# Side chains at a minibinder interface with a Rhodocyclales protein

The target is a carboxypeptidase regulatory-like domain-containing protein from Rhodocyclales, or possibly one domain of it: MNARSIVTTLLALAMTFPAPAANAQETALQRGEYEGVPYLSGGVSLEEREQLFFTAADYNLKLLFAEKGGSYLSDTEVVVTARDGRKVLELIAQGPFVLARLPAGDYRVAATNAGKQQVRETRLPAKGQRQTAFYW

The starting binder has 69 residues: SEADEVLAIIDILKGEIEILKDQLIEVKDKINQGPTDEAEAKLKFLFMIYEFIQHSKDQLQYIREELLQ

The two are predicted to dock like this:
Amino acid sequence: MNARSIVTTLLALAMTFPAPAANAQETALQRGEYEGVPYLSGGVSLEEREQLFFTAADYNLKLLFAEKGGSYLSDTEVVVTARDGRKVLELIAQGPFVLARLPAGDYRVAATNAGKQQVRETRLPAKGQRQTAFYW
Amino acid sequence: SEADEVLAIIDILKGEIEILKDQLIEVKDKINQGPTDEAEAKLKFLFMIYEFIQHSKDQLQYIREELLQ
Repeated sequence: MNARSIVTTLLALAMTFPAPAANAQETALQRGEYEGVPYLSGGVSLEEREQLFFTAADYNLKLLFAEKGGSYLSDTEVVVTARDGRKVLELIAQGPFVLARLPAGDYRVAATNAGKQQVRETRLPAKGQRQTAFYW
Repeated sequence: SEADEVLAIIDILKGEIEILKDQLIEVKDKINQGPTDEAEAKLKFLFMIYEFIQHSKDQLQYIREELLQ
């Protein structure tokens, strides 16, 4: 399988518009604060995802949780730790997206969905936003 | 390389995403000044396209990471 065949197959899959798999429950965005760190969680509905888009500039961390097929996931356990090992954010995501405002620096993001954990390291800027996506 | 080819596609999608972001902000500003059914429908449609392209870029970034292992 050569690179062009792989890319062509991936482009065809990416051109498939995935329908978000949302919980049947319609909820407002969960707004909160974890020890001084403001966050938003949600995005089950199109309206919630639009709200996240228009407020995203205030948050330098954006997390996405989805199946490898593209369906959005809820109920992901999220733990963010700083370089020194201190937990700086912990929540159970109420939809496929979490936004947070953290100090610039290096962080470890552990996301657990249906008992399967993934860990990604990310560097957050002082200005702008870093998106990190998790796929199961 | 395969990873370089995927990166080139990611860069193209990033450009499209920036155009869509600007259009979304413009339509939202118009709605804020005077909502109409037409403008609300346009916002929803543009946002669905934006989400599709953003999601595709994210999947390609994940695939590129796999190729670099």

The binder's two helices meet a site comprising a target helix (L46, R49, E50, F53, F54), a loop (K68, G69, G70, Y72) and strand residues (L64, R120, Q131, Y135). Nothing here is measured; every structure and outcome is predicted.

Mutations always belong to the binder. Each candidate is compared with its parent, the best design so far, and its mutations carry forward only where stated.

## The target's helix and loop

Problem: Binder E5 grazes target A3 and R4, and binder H55 rests on target G70. What happens to binding with E5A/H55F?

Solution: Predicted binding stays level. A5 has no steady partner, while F55 still meets G70, suggesting that one flat ring can replace another there.

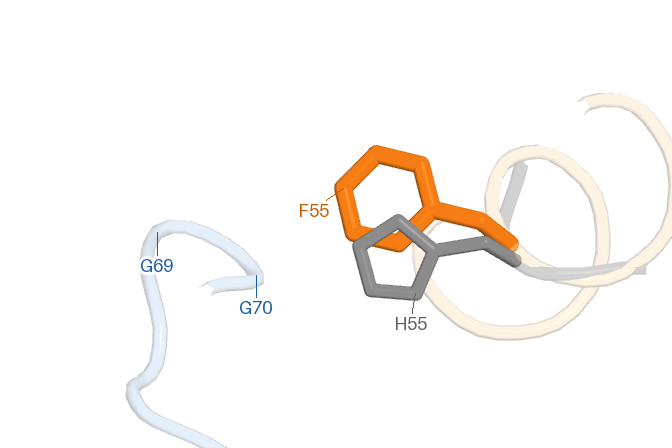
H55F beside target G69 and G70, with the old side chain gray, the new one orange and target residues blue. In every panel, a dashed line is a polar contact in that particular model; a bond that most other predictions lack is treated as absent in the text.

Problem: Binder L43 lies against target F54. What's the binding verdict on L43K?

Solution: Unfavorable: much weaker predicted binding. No reliable pose emerges. A charged lysine probably makes a poor substitute for leucine against a nonpolar ring.

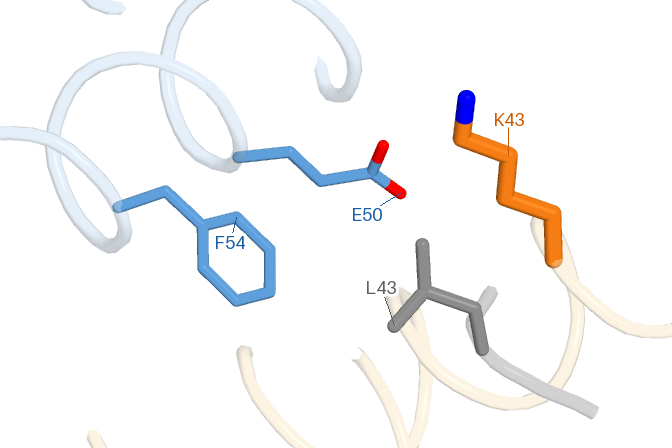
L43K overlaid on the parent's pose, near target E50 and F54.

Problem: Binder E51 touches target R49 and forms a salt bridge with it. Does E51K represent an improvement?

Solution: No, a large predicted regression. The binder cannot be placed with confidence, plausibly because reversing the charge turns attraction to R49 into repulsion.

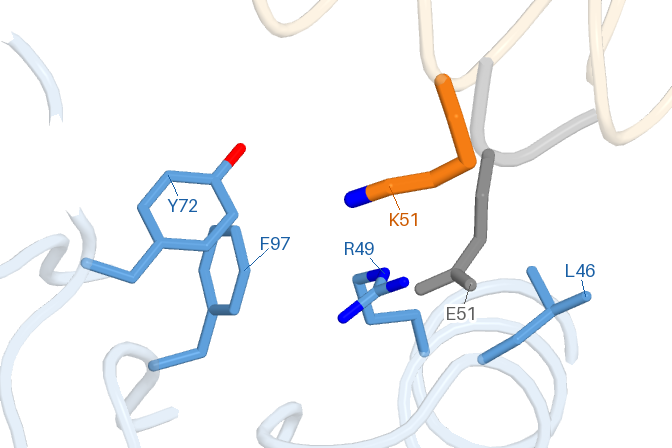
E51K with target L46, R49, Y72 and F97.

Problem: Binder K28 contacts target F54, and binder Y62 contacts target Y135. After K28I/Y62W, does the binder attach better?

Solution: No, it is expected to attach far less well. I28 adds target F53, W62 adds target K68, and binder H55 reaches Y135, but binder L43 loses F54. That loss may outweigh the additions, though neither mutation can be blamed individually.

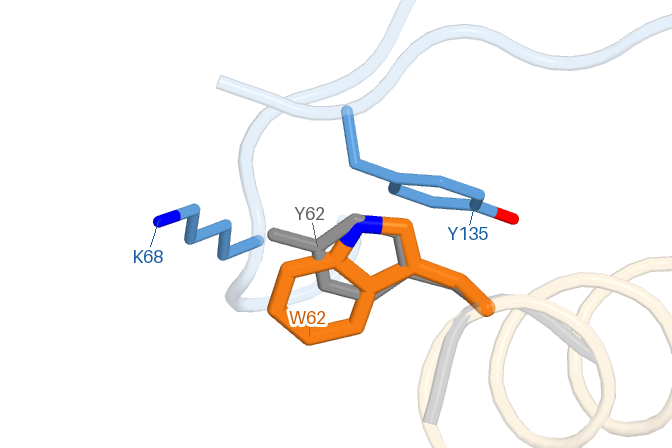
Y62W beside target K68 and Y135.

Problem: Binder F47 nestles among target L46, R49, E50 and F53, while binder Q59 hydrogen-bonds to the backbone of target K68. What happens to binding with F47D/Q59H?

Solution: Predicted binding deteriorates sharply, leaving no dependable pose. Trading a ring for a negative charge near E50 could be responsible, but this pair alone cannot establish that.

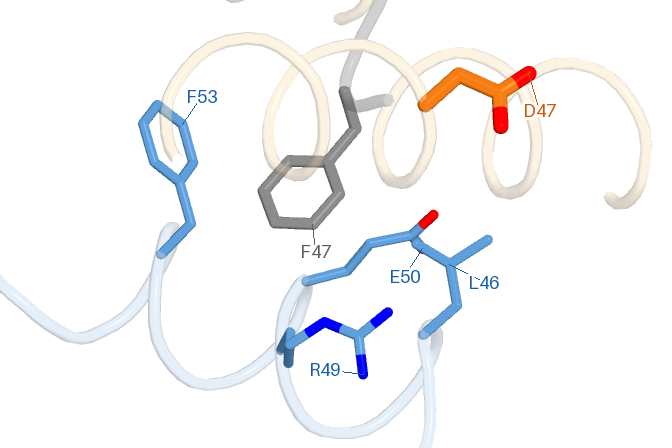
F47D overlaid on the parent's pose, among target L46, R49, E50 and F53.

Problem: Binder Q59 has that backbone hydrogen bond to target K68. What's the verdict on Q59H alone?

Solution: Favorable: much stronger predicted binding, and this candidate becomes the parent. H59 keeps the bond and meets target L10, G69, G70 and Y135. Binder M48 gains target L46, and binder H55 gains target Y72. The ring seems to seat this particular parent better against the loop, which also implicates F47D in the preceding loss.

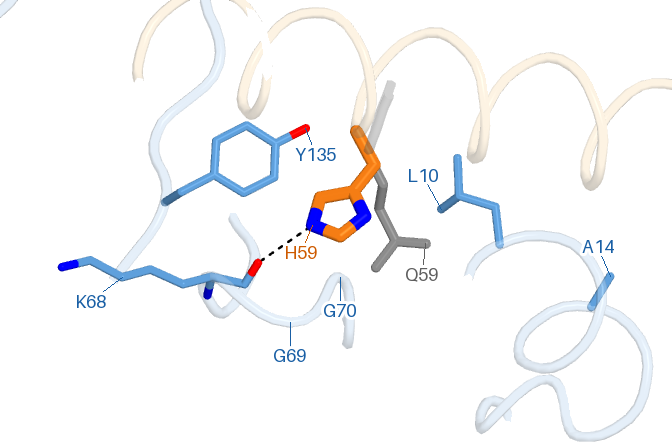
Q59H with target L10, K68, G69, G70 and Y135.

Problem: Binder H55 now touches target G70 and Y72 and hydrogen-bonds to the G70 backbone. Is H55M an improvement?

Solution: No, a large computed regression. M55 retains only Y72, and binder H59 loses target G69, G70 and Y135. Since phenylalanine is tolerated in the starting design, the missing ring may matter more than the missing hydrogen bond.

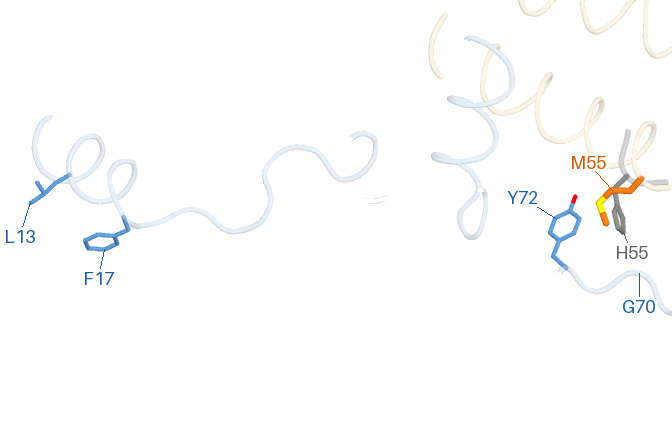
H55M near target L13, F17, G70 and Y72.

## The F54 patch and the opposite end of the site

Problem: Binder L43 contacts target F54. Binder D58 touches target L64, hydrogen-bonds to target Q131 and shares a backbone hydrogen bond with target Y135. Does L43W/D58W attach better?

Solution: No, modelled attachment is far poorer. W43 spreads across target E50, F53 and F54, and W58 adds target K62, F97 and A133. The pose shifts, and binder H55 and H59 lose their hydrogen bonds to the loop. The combined bulk probably displaces the binder.

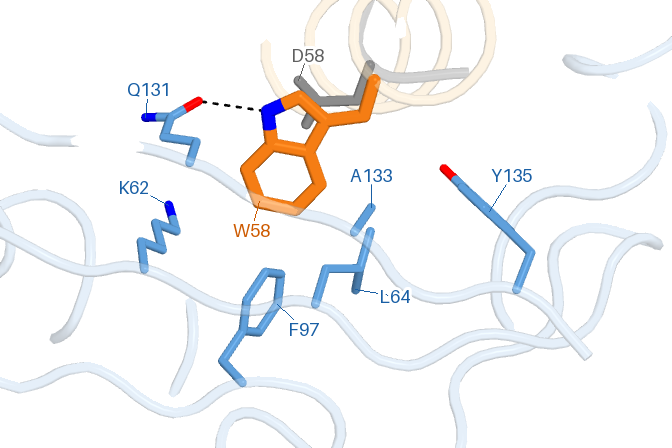
D58W among target K62, L64, F97, Q131, A133 and Y135.

Problem: Binder L43 leans on target F54, and binder I63 on target I6. What happens to binding with L43R/I63W?

Solution: Predicted binding falls steeply, and the binder's placement is uncertain. The resemblance to L43K suggests that positive charge suits position 43 poorly, although W63 may contribute.

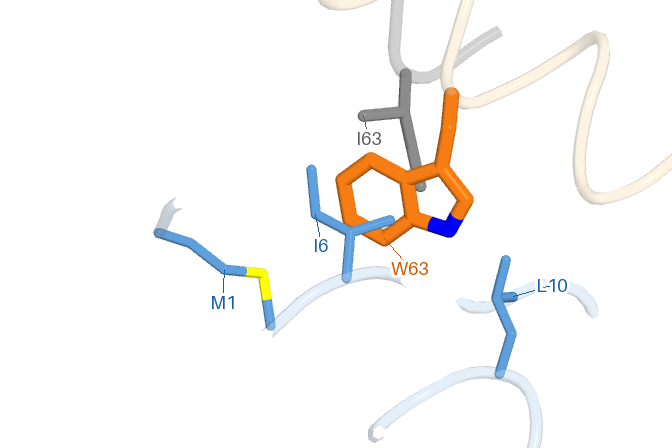
I63W overlaid on the parent's pose, near target M1, I6 and L10.

## Along the target helix

Problem: Binder K28 lies against target F54, and binder E51 salt-bridges to target R49. What's the verdict on K28M/E51D?

Solution: Favorable: stronger predicted binding, so both mutations join Q59H in the parent. M28 keeps F54, and D51 keeps the bridge while adding target L46; binder H59 loses target Y135. Methionine may suit the aromatic surface better, and the shorter acid may fit more snugly, but their contributions cannot be separated.

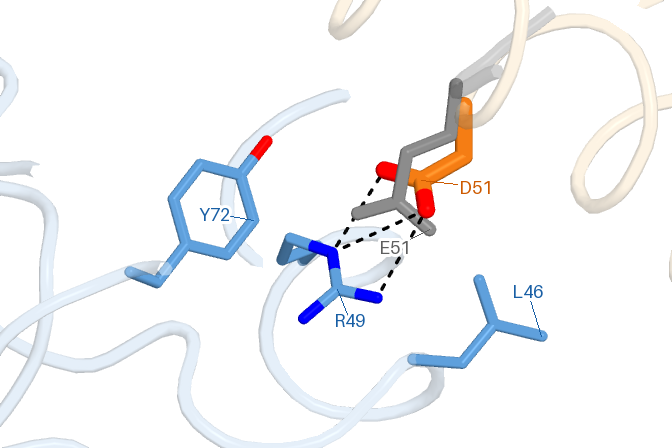
E51D with target L46, R49 and Y72.

Problem: Binder M48 touches target L46. Does M48R represent an improvement?

Solution: No; computed binding is neither better nor worse. R48 still meets L46, and binder H55 adds packing against target G70. Arginine's hydrocarbon stem may stand in for methionine.

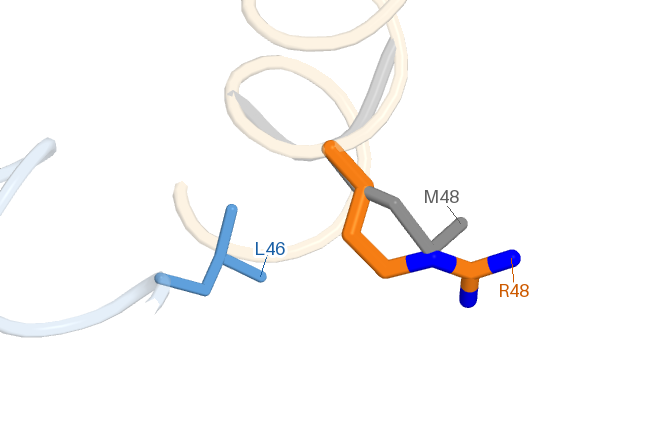
M48R beside target L46.

Problem: Binder M28 contacts target F54, and binder F47 contacts target L46, R49, E50 and F53. Does M28I/F47D attach better?

Solution: No, it is predicted to attach far less well, with no trustworthy pose. This agrees with the earlier F47D candidate, although isoleucine at 28 also appears only in losing pairs and cannot be cleared.

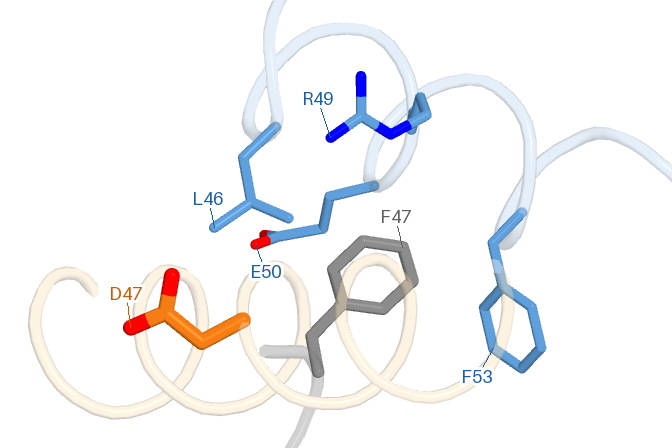
F47D superimposed on the parent's pose, with target L46, R49, E50 and F53.

## The rim, strands and loop

Problem: Binder I25 has no steady target contact, while binder Y62 rests on target K68 and Y135. What happens to binding with I25F/Y62F?

Solution: Predicted binding stays level. F25 reaches target F53 and F54, and F62 keeps both partners. Unless the effects cancel, neither the added ring nor the lost hydroxyl seems important.

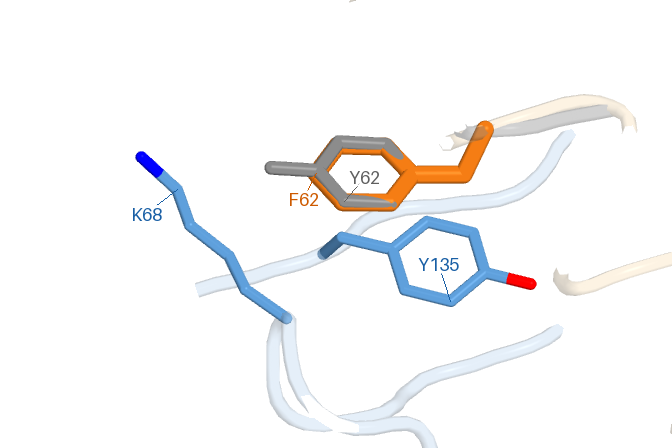
Y62F beside target K68 and Y135.

Problem: Binder E65 forms a salt bridge with target R120. What's the verdict on E65L?

Solution: Indifferent: no real change in predicted binding. L65 makes no lasting contact. A bridge at the edge of the site may be worth little because water competes for both charges.

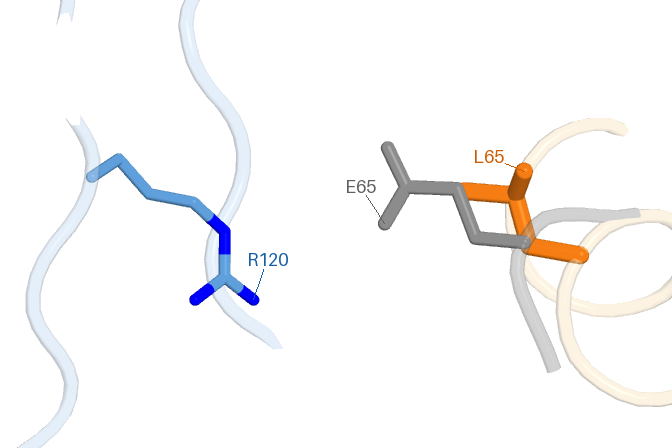
E65L near target R120.

Problem: Binder H59 hydrogen-bonds to the target K68 backbone and covers target G69 and G70. Is H59S an improvement?

Solution: No; modelled binding is about the same. S59 only brushes target Y135, while binder H55 gains packing against G70. The contacts do not readily explain why losing histidine costs so little.

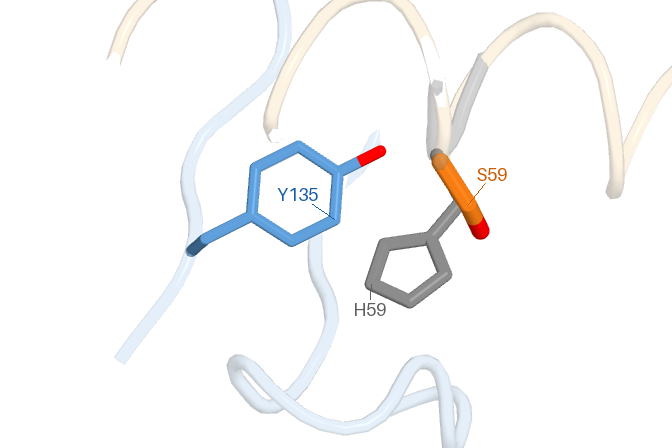
H59S near target Y135.

## The helix's aromatic face and the loop backbone

Problem: Binder F47 sits among target L46, R49, E50 and F53. After F47K, does the binder attach better?

Solution: No, expected attachment is far weaker. No convincing pose is found. Lysine could in principle pair with E50, but apparently cannot replace the ring's broad nonpolar surface.

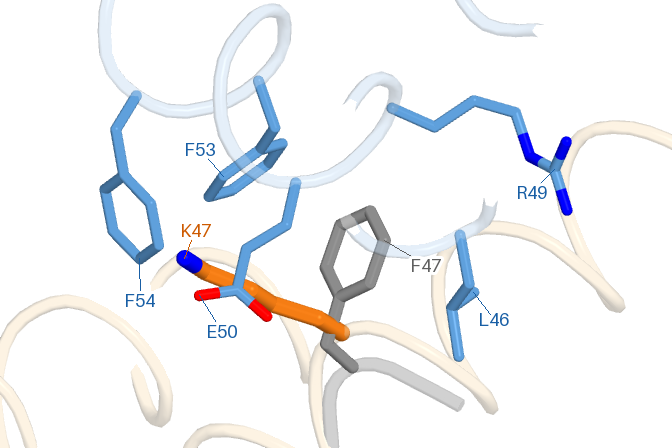
F47K overlaid on the parent's pose, with target L46, R49, E50, F53 and F54.

Problem: Binder F47 has those same neighbors on the target helix. What happens to binding with F47W?

Solution: Predicted binding deteriorates greatly. W47 keeps the neighbors, but the pose shifts, separating binder K21 from target F53 and binder E65 from target R120. The larger ring probably does not fit without moving the binder.

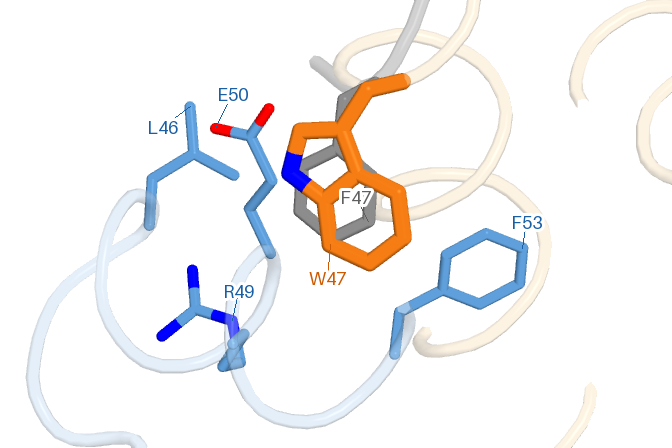
F47W among target L46, R49, E50 and F53.

Problem: Binder L43 touches target F54, and binder K44 salt-bridges to target E50. What's the verdict on L43R/K44R?

Solution: Unfavorable: much weaker computed binding. R43 still meets F54, but R44 only skims E50. The pose moves, and despite gains at target A14 and G70, binder K21 and L24 lose target F53 while binder M28 loses F54. Disturbed aromatic packing is a likely cause, though neither mutation is isolated.

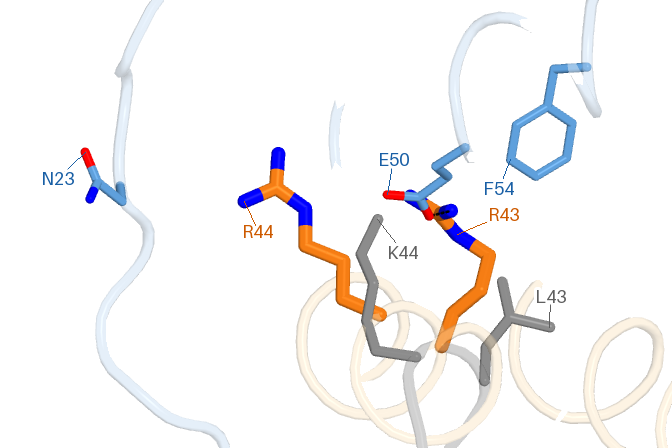
L43R/K44R with target N23, E50 and F54.

Problem: Binder H59 bonds to the target K68 backbone and lies over target G69 and G70. Does H59Q attach better?

Solution: No, predicted attachment is about as before. In a shifted pose, Q59 keeps the bond and G70, and binder H55 gains packing on G70. Reversing Q59H does not undo its large gain, so its value may depend on whether K28M/E51D is present.

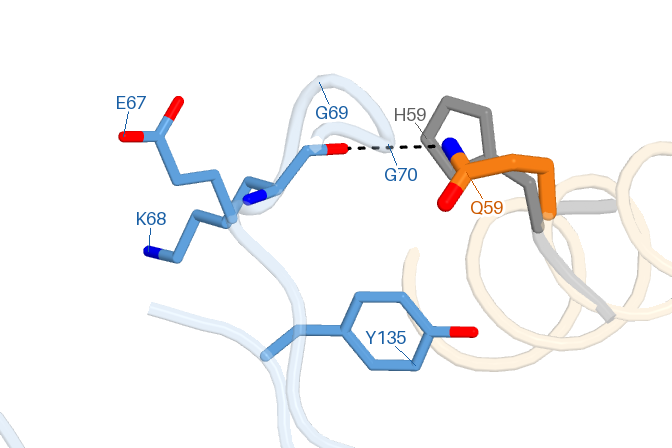
H59Q with target E67, K68, G69, G70 and Y135.

## What the target favors

The best design carries K28M/E51D/Q59H and is predicted, with a confident interface, to bind far better than the start: SEADEVLAIIDILKGEIEILKDQLIEVMDKINQGPTDEAEAKLKFLFMIYDFIQHSKDHLQYIREELLQ

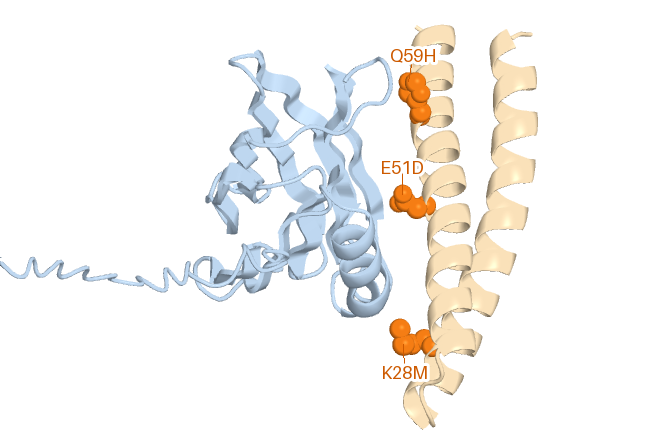
The final complex, with the target pale blue, the binder pale orange and the K28M/E51D/Q59H side chains as orange spheres.

Against the target helix, the predictions favor nonpolar side chains of fitting size: phenylalanine at binder position 47 and leucine at 43. They also favor an acid at 51 facing target R49, with aspartate there and methionine at 28 the best combination tried.

At the target loop, they favor a ring at binder position 55. Histidine at 59 helps the starting design, although serine and glutamine do about as well in the final one. Binder D58 hydrogen-bonds to the target's strands, but is never varied alone. Binder positions 48 and 65 tolerate the replacements tried, as do 25 and 62 when both become phenylalanine.

The predictions argue against charge at binder positions 43 and 47, lysine at 51, methionine at 55 and tryptophan at 47. Every pair containing a new tryptophan also fares badly, so preserving the existing fit appears more useful than adding bulk to reach more of the target.